# A nanobody against a LytTR family DNA-binding domain

The target is a LytTR family DNA-binding domain-containing protein from Spirosomataceae.

Target sequence: MKITNNDPEESSLCRSISVHCVNSTISLSPPDITCMEGEGNYTYIYTYSGKKYLVPKTIKNLHTHLNNDDDFIRVHKSYLINTNHIVDYTDVDRTIKMAGGKEVYISRRKSKEINRKLSNVL

Starting nanobody, numbered sequentially along the chain: QVQLQESGGGLVQAGGSLRLSCAASGSTSSIYRMDWDRQAPGKQRELVATIIGSGSTPYADSVKGRFTISRDNAKNTVYLQMNSLKPEDTAVYYCNAHVRRGRGSFAEYWGQGTQVTVSS

A model of the two together, with the target as the first chain:
Amino acid sequence: MKITNNDPEESSLCRSISVHCVNSTISLSPPDITCMEGEGNYTYIYTYSGKKYLVPKTIKNLHTHLNNDDDFIRVHKSYLINTNHIVDYTDVDRTIKMAGGKEVYISRRKSKEINRKLSNVL
Amino acid sequence: QVQLQESGGGLVQAGGSLRLSCAASGSTSSIYRMDWDRQAPGKQRELVATIIGSGSTPYADSVKGRFTISRDNAKNTVYLQMNSLKPEDTAVYYCNAHVRRGRGSFAEYWGQGTQVTVSS
């Protein structure tokens, strides 16, 4: 449900991820995020424009900051995707093409569960 | 199964405005996402603006604040309002529809494109 409130930034920002750059802070909201890729203790956040941002948080922590938004599905230990930004998907190769050009792979172990989840939202 | 027709392109001076239209026909109820892409001569096609079934409208960084995507569901038409045009915006603009086929399958449909030329 979209109940927009004008509460202090901390309440609203649970739906956004702040990225601290050298001279600025960039706020990434769910519509701008296409997918996330785990990199050790860090995560790359890919955006609609094709840019990526490296943050020192795990995918799990980031998904929690997005209030475990159901539009985001964990398809691999290394990938969380925004289902609104799927532009192509094939079950045969277990690949998903995201807006902005990133391709991700579905975990072989979880493929049946993930295909079921994708059927429910697509 | 979906046919797309772009219109509204043309020649305009820098700083000017154009409004592109993409009329969709056929089985349009299964469209979950509409994109505007553009391709300049000798360059790769790039994603410009998208409207998603939820109403969200992400934009490429190069056009944020200048372009606005919108839709009129009664006319099955998506628009791209392009303001403050620059010579760098010169390209063929394409409309692209993404359609659910069911069972995790998708289809893409493309229009023929409309030329936008921005002169200095």

Every structure and binding outcome here comes from computation, not from measurement.

## CDR1 and its neighbours

Does the R33→Q/H98→R variant lose affinity for the target? Yes, it is predicted to lose a great deal against the starting design, our reference. There, the binder's R33 in CDR1 hydrogen-bonds to the target's H85 and the backbone of N84, while H98 in CDR3 rests against the target's V87. The variant finds no reliable pose. Glutamine may be too short for those bonds, or arginine awkward beside V87, but this step cannot separate the two.

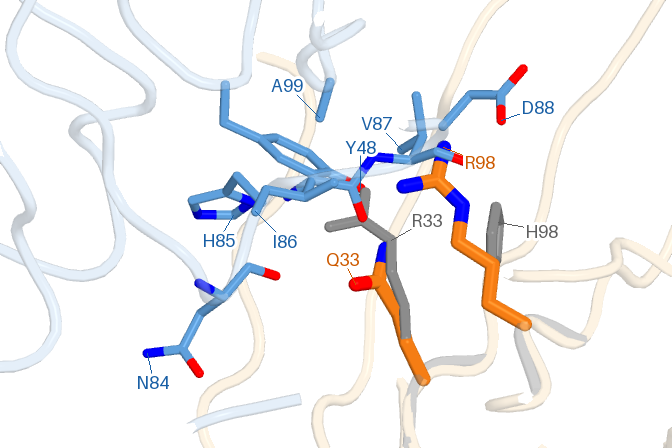
R33→Q/H98→R laid onto the reference pose near target N84, H85 and V87, with old side chains gray, new ones orange and target residues blue. Only one of the repeated predictions is pictured each time, with dashes for its possible hydrogen bonds; the description keeps to bonds found in a majority of the models.

Is R33→Y/Y59→L bad news for binding? Yes, very bad news in the prediction, and the model cannot place the binder with confidence. Y59, in CDR2, only grazes the target's Y48, so suspicion falls on position 33, where a rigid ring may be unable to reproduce arginine's hydrogen bonds. With two substitutions, that remains an inference.

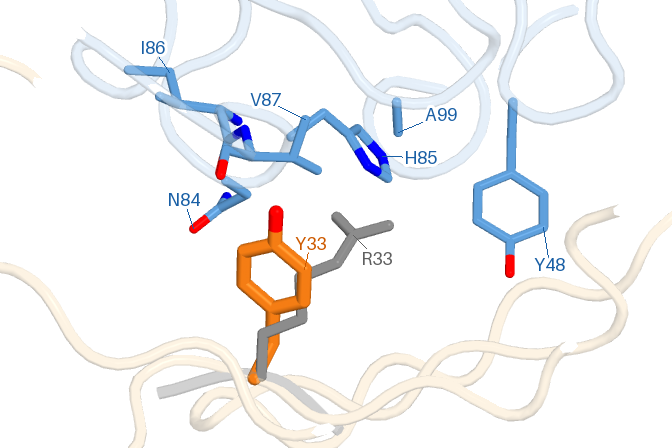
R33→Y laid onto the reference pose beside target N84, H85 and V87.

## CDR2 and CDR3 along the target's surface

Consider P58→V. Does it raise, lower or preserve binding? It sharply lowers predicted binding, leaving no trustworthy pose. This CDR2 proline lies against the target's Y48. Valine is similarly small and nonpolar, so the loss suggests that proline's ring matters, either by fitting the tyrosine or by restraining the binder's backbone.

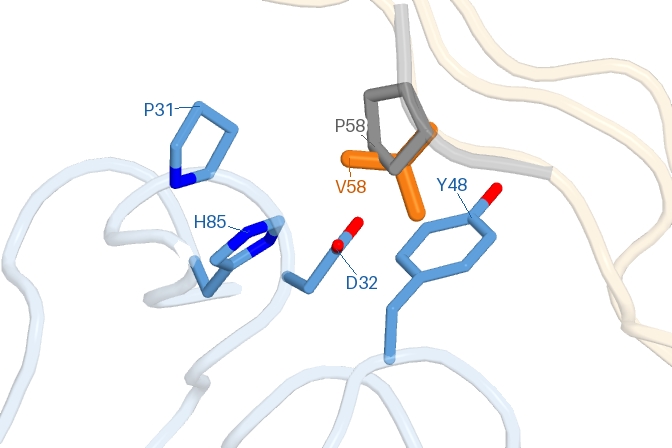
P58→V laid onto the reference pose among target P31, Y48 and H85.

Is the interaction likely to be reinforced by G104→L? Yes, the model favors it, and this variant becomes the reference. The CDR3 glycine hardly reaches the target's Y89 and S119, whereas leucine settles against Y89 and the helix residues N115 and L118. A hydrophobic side chain plausibly covers surface that glycine leaves bare. The pose also shifts: the binder's D61 gains a backbone hydrogen bond to target S49, K64 a salt bridge to target D32, and R103 a hydrogen bond to target S119.

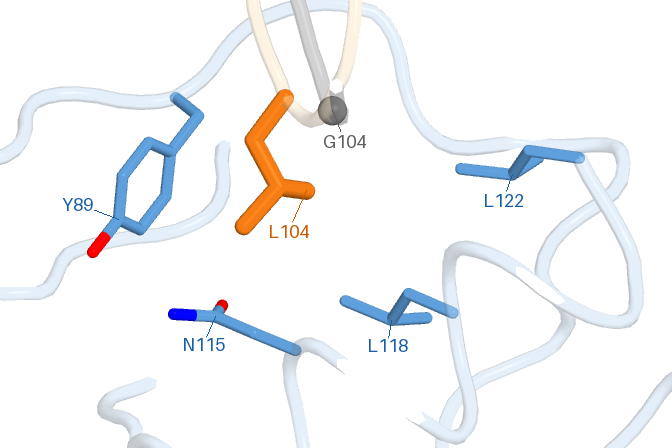
G104→L beside target Y89, N115 and L118.

Would P58→V/F106→I hurt how this binder sticks? Yes, it is predicted to hurt badly, with no dependable pose. In the reference, P58 touches the target's Y48 and H85, and F106 in CDR3 lies across the target's I86, D88 and Y89. Isoleucine lacks that broad aromatic face, but P58→V could explain the loss alone, so we cannot judge F106→I separately.

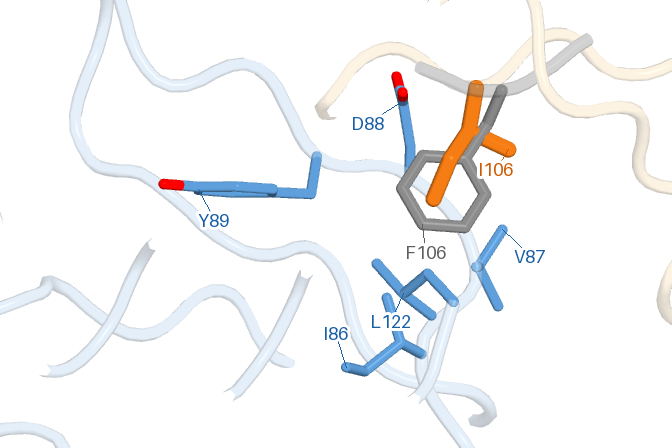
F106→I beside target I86, D88 and Y89.

Does P58→V by itself bind more tightly than the reference, now that L104 is present? No, predicted binding is far weaker, and the pose is again uncertain. The added leucine does not make up for replacing the proline against target Y48 and H85.

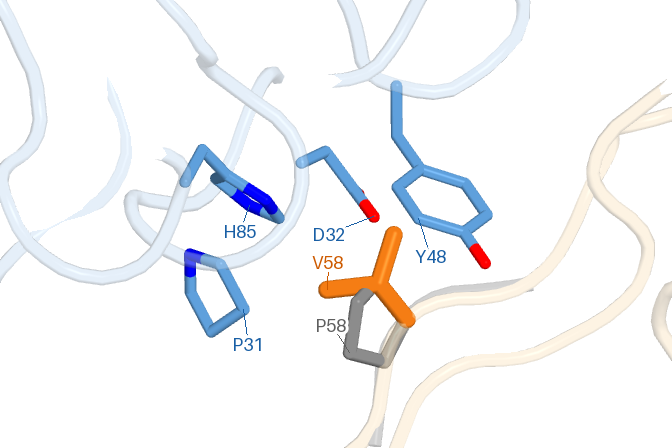
P58→V laid onto the reference pose near target Y48 and H85.

## The contacts around target H85

Does the R33→G variant lose affinity? Yes, the computed loss is large, and no convincing pose remains. In the reference, R33 bonds to the target's H85 and N84 backbone and also leans on V87. Glycine removes the whole side chain and may loosen the loop too. This single substitution shows that the model depends on R33, probably for its long reach and hydrogen-bond donors.

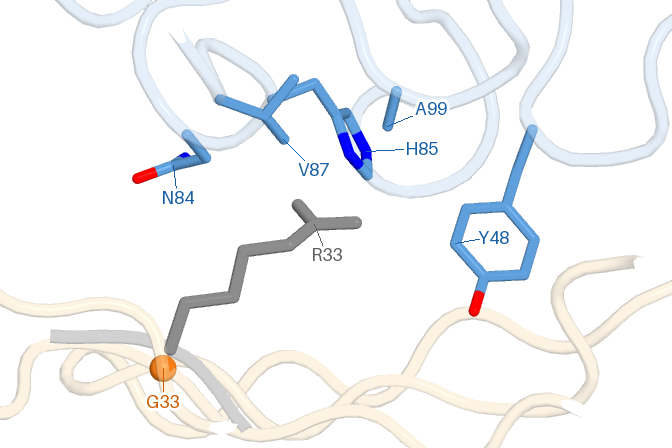
R33→G laid onto the reference pose near target N84, H85 and V87.

May I ask whether R33→Y/P58→W is bad news? It is, with far poorer predicted binding and no credible placement. Both original residues contact the target's H85, and both give way to bulky rings. Tryptophan might crowd the target's Y48, although size cannot be the whole story at position 58, where small valine also fares badly. Either substitution could be responsible.

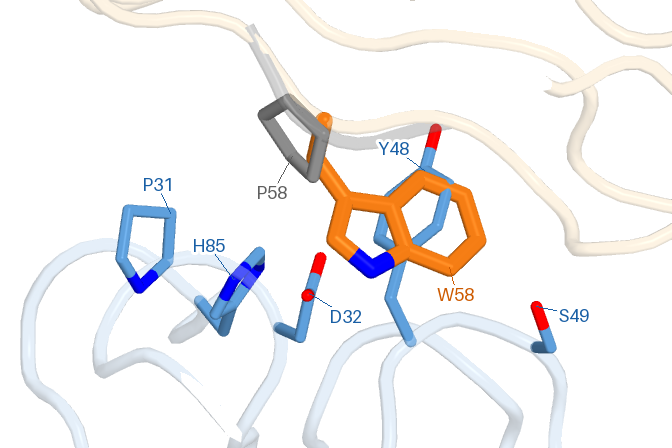
P58→W laid onto the reference pose among target P31, Y48 and H85.

## The CDR3 and CDR2 loop tips

Consider L104→A. Does binding rise, fall or hold? It is predicted to fall, so leucine stays. Alanine still meets the target's Y89 and picks up D91, but it loses N115 and L118. The pose moves, and the binder's D61 backbone bond to target S49 and R103 bond to target S119 disappear. A methyl group seems too small to do leucine's job.

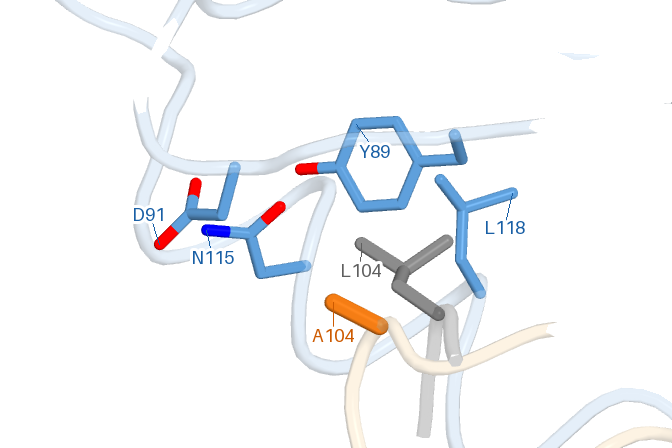
L104→A near target Y89, D91, N115 and L118.

Is S54→N likely to reinforce the interaction? Yes, predicted binding improves, and N54 joins L104 in the reference. The CDR2 serine just brushes the target's N84, and asparagine brushes both N84 and D71. A longer polar side chain could suit the nearby aspartate, but such faint contacts do not really explain the gain.

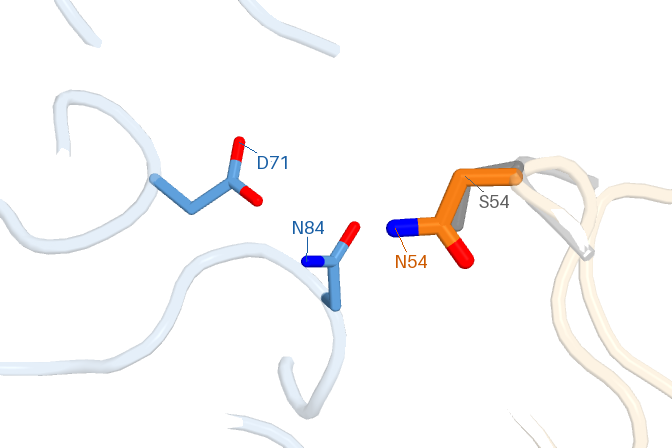
S54→N near target D71 and N84.

## CDR3 beside the target's strand and C-terminal end

Would F106→Y hurt binding? Yes, severely according to the model, which no longer settles on a pose. The binder's F106 nestles against the target's I86, D88, Y89 and L122. Tyrosine adds only a hydroxyl, which suggests that this largely nonpolar site lacks either room or a hydrogen-bond partner for it.

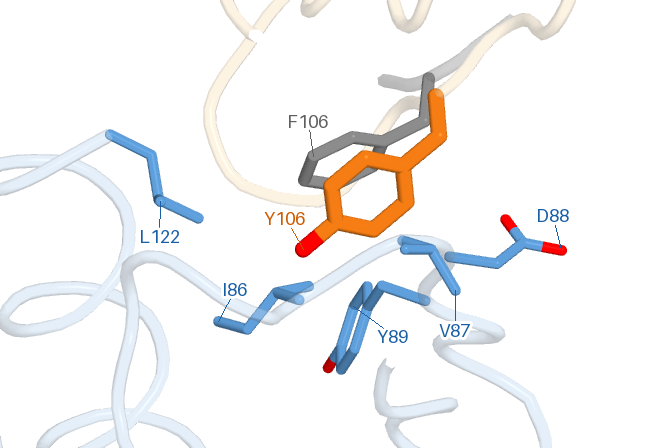
F106→Y laid onto the reference pose among target I86, D88, Y89 and L122.

Does I52→L/F106→Y bind more tightly than the reference? No, it is expected to bind much more weakly, again without a reliable pose. I52, in CDR2, rests on the target's N84, and leucine would move the side chain's branch point. Since F106→Y is damaging alone, we learn only that I52→L does not rescue it.

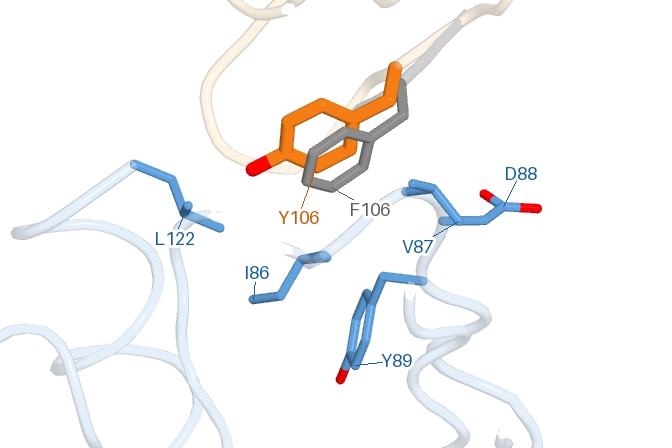
F106→Y, from the double variant, laid onto the reference pose beside target I86, Y89 and L122.

Does the Y32→R/R100→Y variant lose affinity? No, it gains predicted affinity and becomes the reference. In CDR1, arginine keeps the hydrogen bond that Y32 makes to the target's I86 backbone and adds one to the backbone of T83. In CDR3, R100 lies against target L122, whereas Y100 rests on target N115 and L118 and hydrogen-bonds to N115.

The pose shifts as well. The binder's L104 gives up N115 and L118, and F106 gives up L122. That terminal target residue now nestles against the binder's I31 and M34, with a backbone-to-backbone hydrogen bond to I31. This step alone cannot divide the credit between the substitutions.

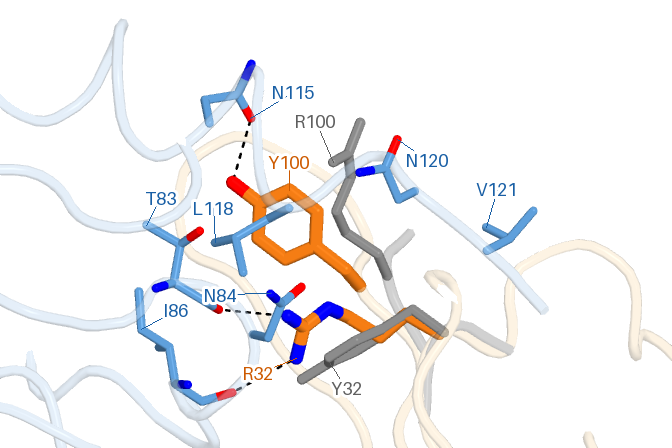
Y32→R/R100→Y, with the old binder laid onto the new pose, near target T83, I86, N115 and L118.

Is Y100→R, with R32 kept, bad news? Yes, predicted binding weakens, and tyrosine stays. Arginine leaves the target's N115 and L118 to lie against L122 and bond to its backbone. The pose shifts, restoring the earlier contacts of the binder's L104 and F106 while I31 and M34 lose L122. So Y100 makes its own contribution, perhaps because its ring suits the helix surface and leaves L122 free to meet CDR1.

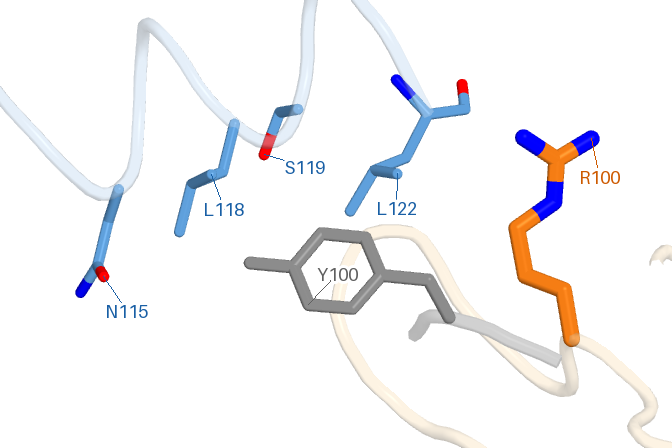
Y100→R near target N115, L118 and L122.

Consider L104→G. Does it raise, lower or preserve binding? It lowers it in the model, so the reference stands. Leucine now sits against the target's Y89 and S111, while glycine only skims Y89, T90, D91 and N115. The binder's R32 gains a bond to the backbone of target L118, but R103 loses its backbone bond to target N115. Even with Y100 covering the helix, leucine's bulk appears useful.

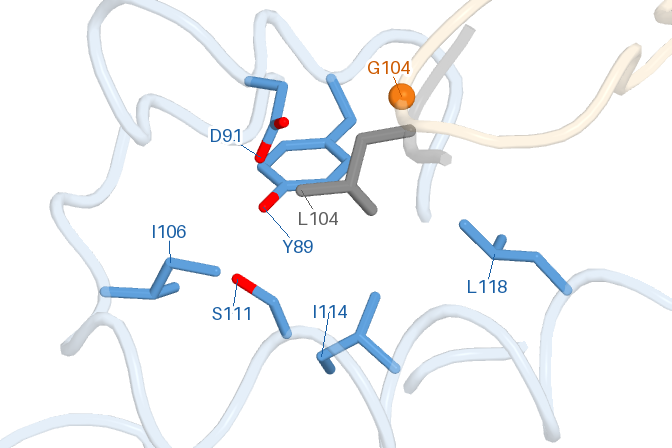
L104→G near target Y89, D91 and S111.

## What the target wants

The best design carries Y32→R/S54→N/R100→Y/G104→L. It is predicted to bind far better than the start, with a confidently modelled interface.

Its sequence: QVQLQESGGGLVQAGGSLRLSCAASGSTSSIRRMDWDRQAPGKQRELVATIIGNGSTPYADSVKGRFTISRDNAKNTVYLQMNSLKPEDTAVYYCNAHVYRGRLSFAEYWGQGTQVTVSS

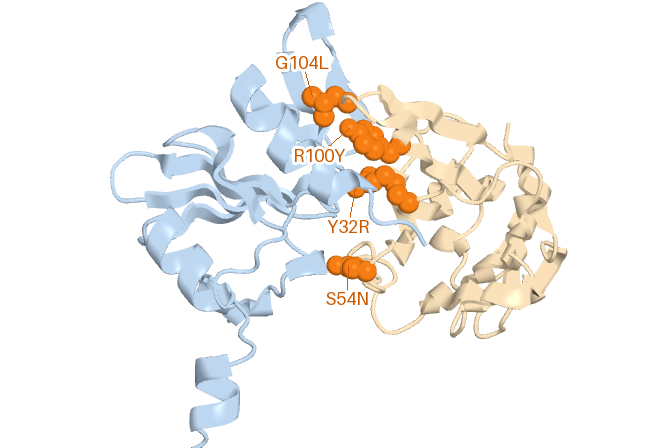
The final complex, with the target pale blue, the binder pale orange and side chains that differ from the start as orange spheres.

Along the target's T83 to V87 stretch, the predictions favor long hydrogen-bond donors: R33 above all, with R32 beside it, although R32's own benefit is not isolated. Around target Y48, they favor keeping the binder's P58, which works alongside L47 and T50. Nearby, the framework residues D61 and K64 form salt bridges with target K51 and D32. At binder position 54 they prefer asparagine, which in the final model hydrogen-bonds to target D71.

Against the target's Y89 and C-terminal helix, the predictions favor substantial side chains in CDR3: tyrosine at 100, leucine at 104 and phenylalanine at 106. They argue against stripping away R33, putting valine at 58, returning arginine to 100, shrinking L104 or adding a hydroxyl to F106.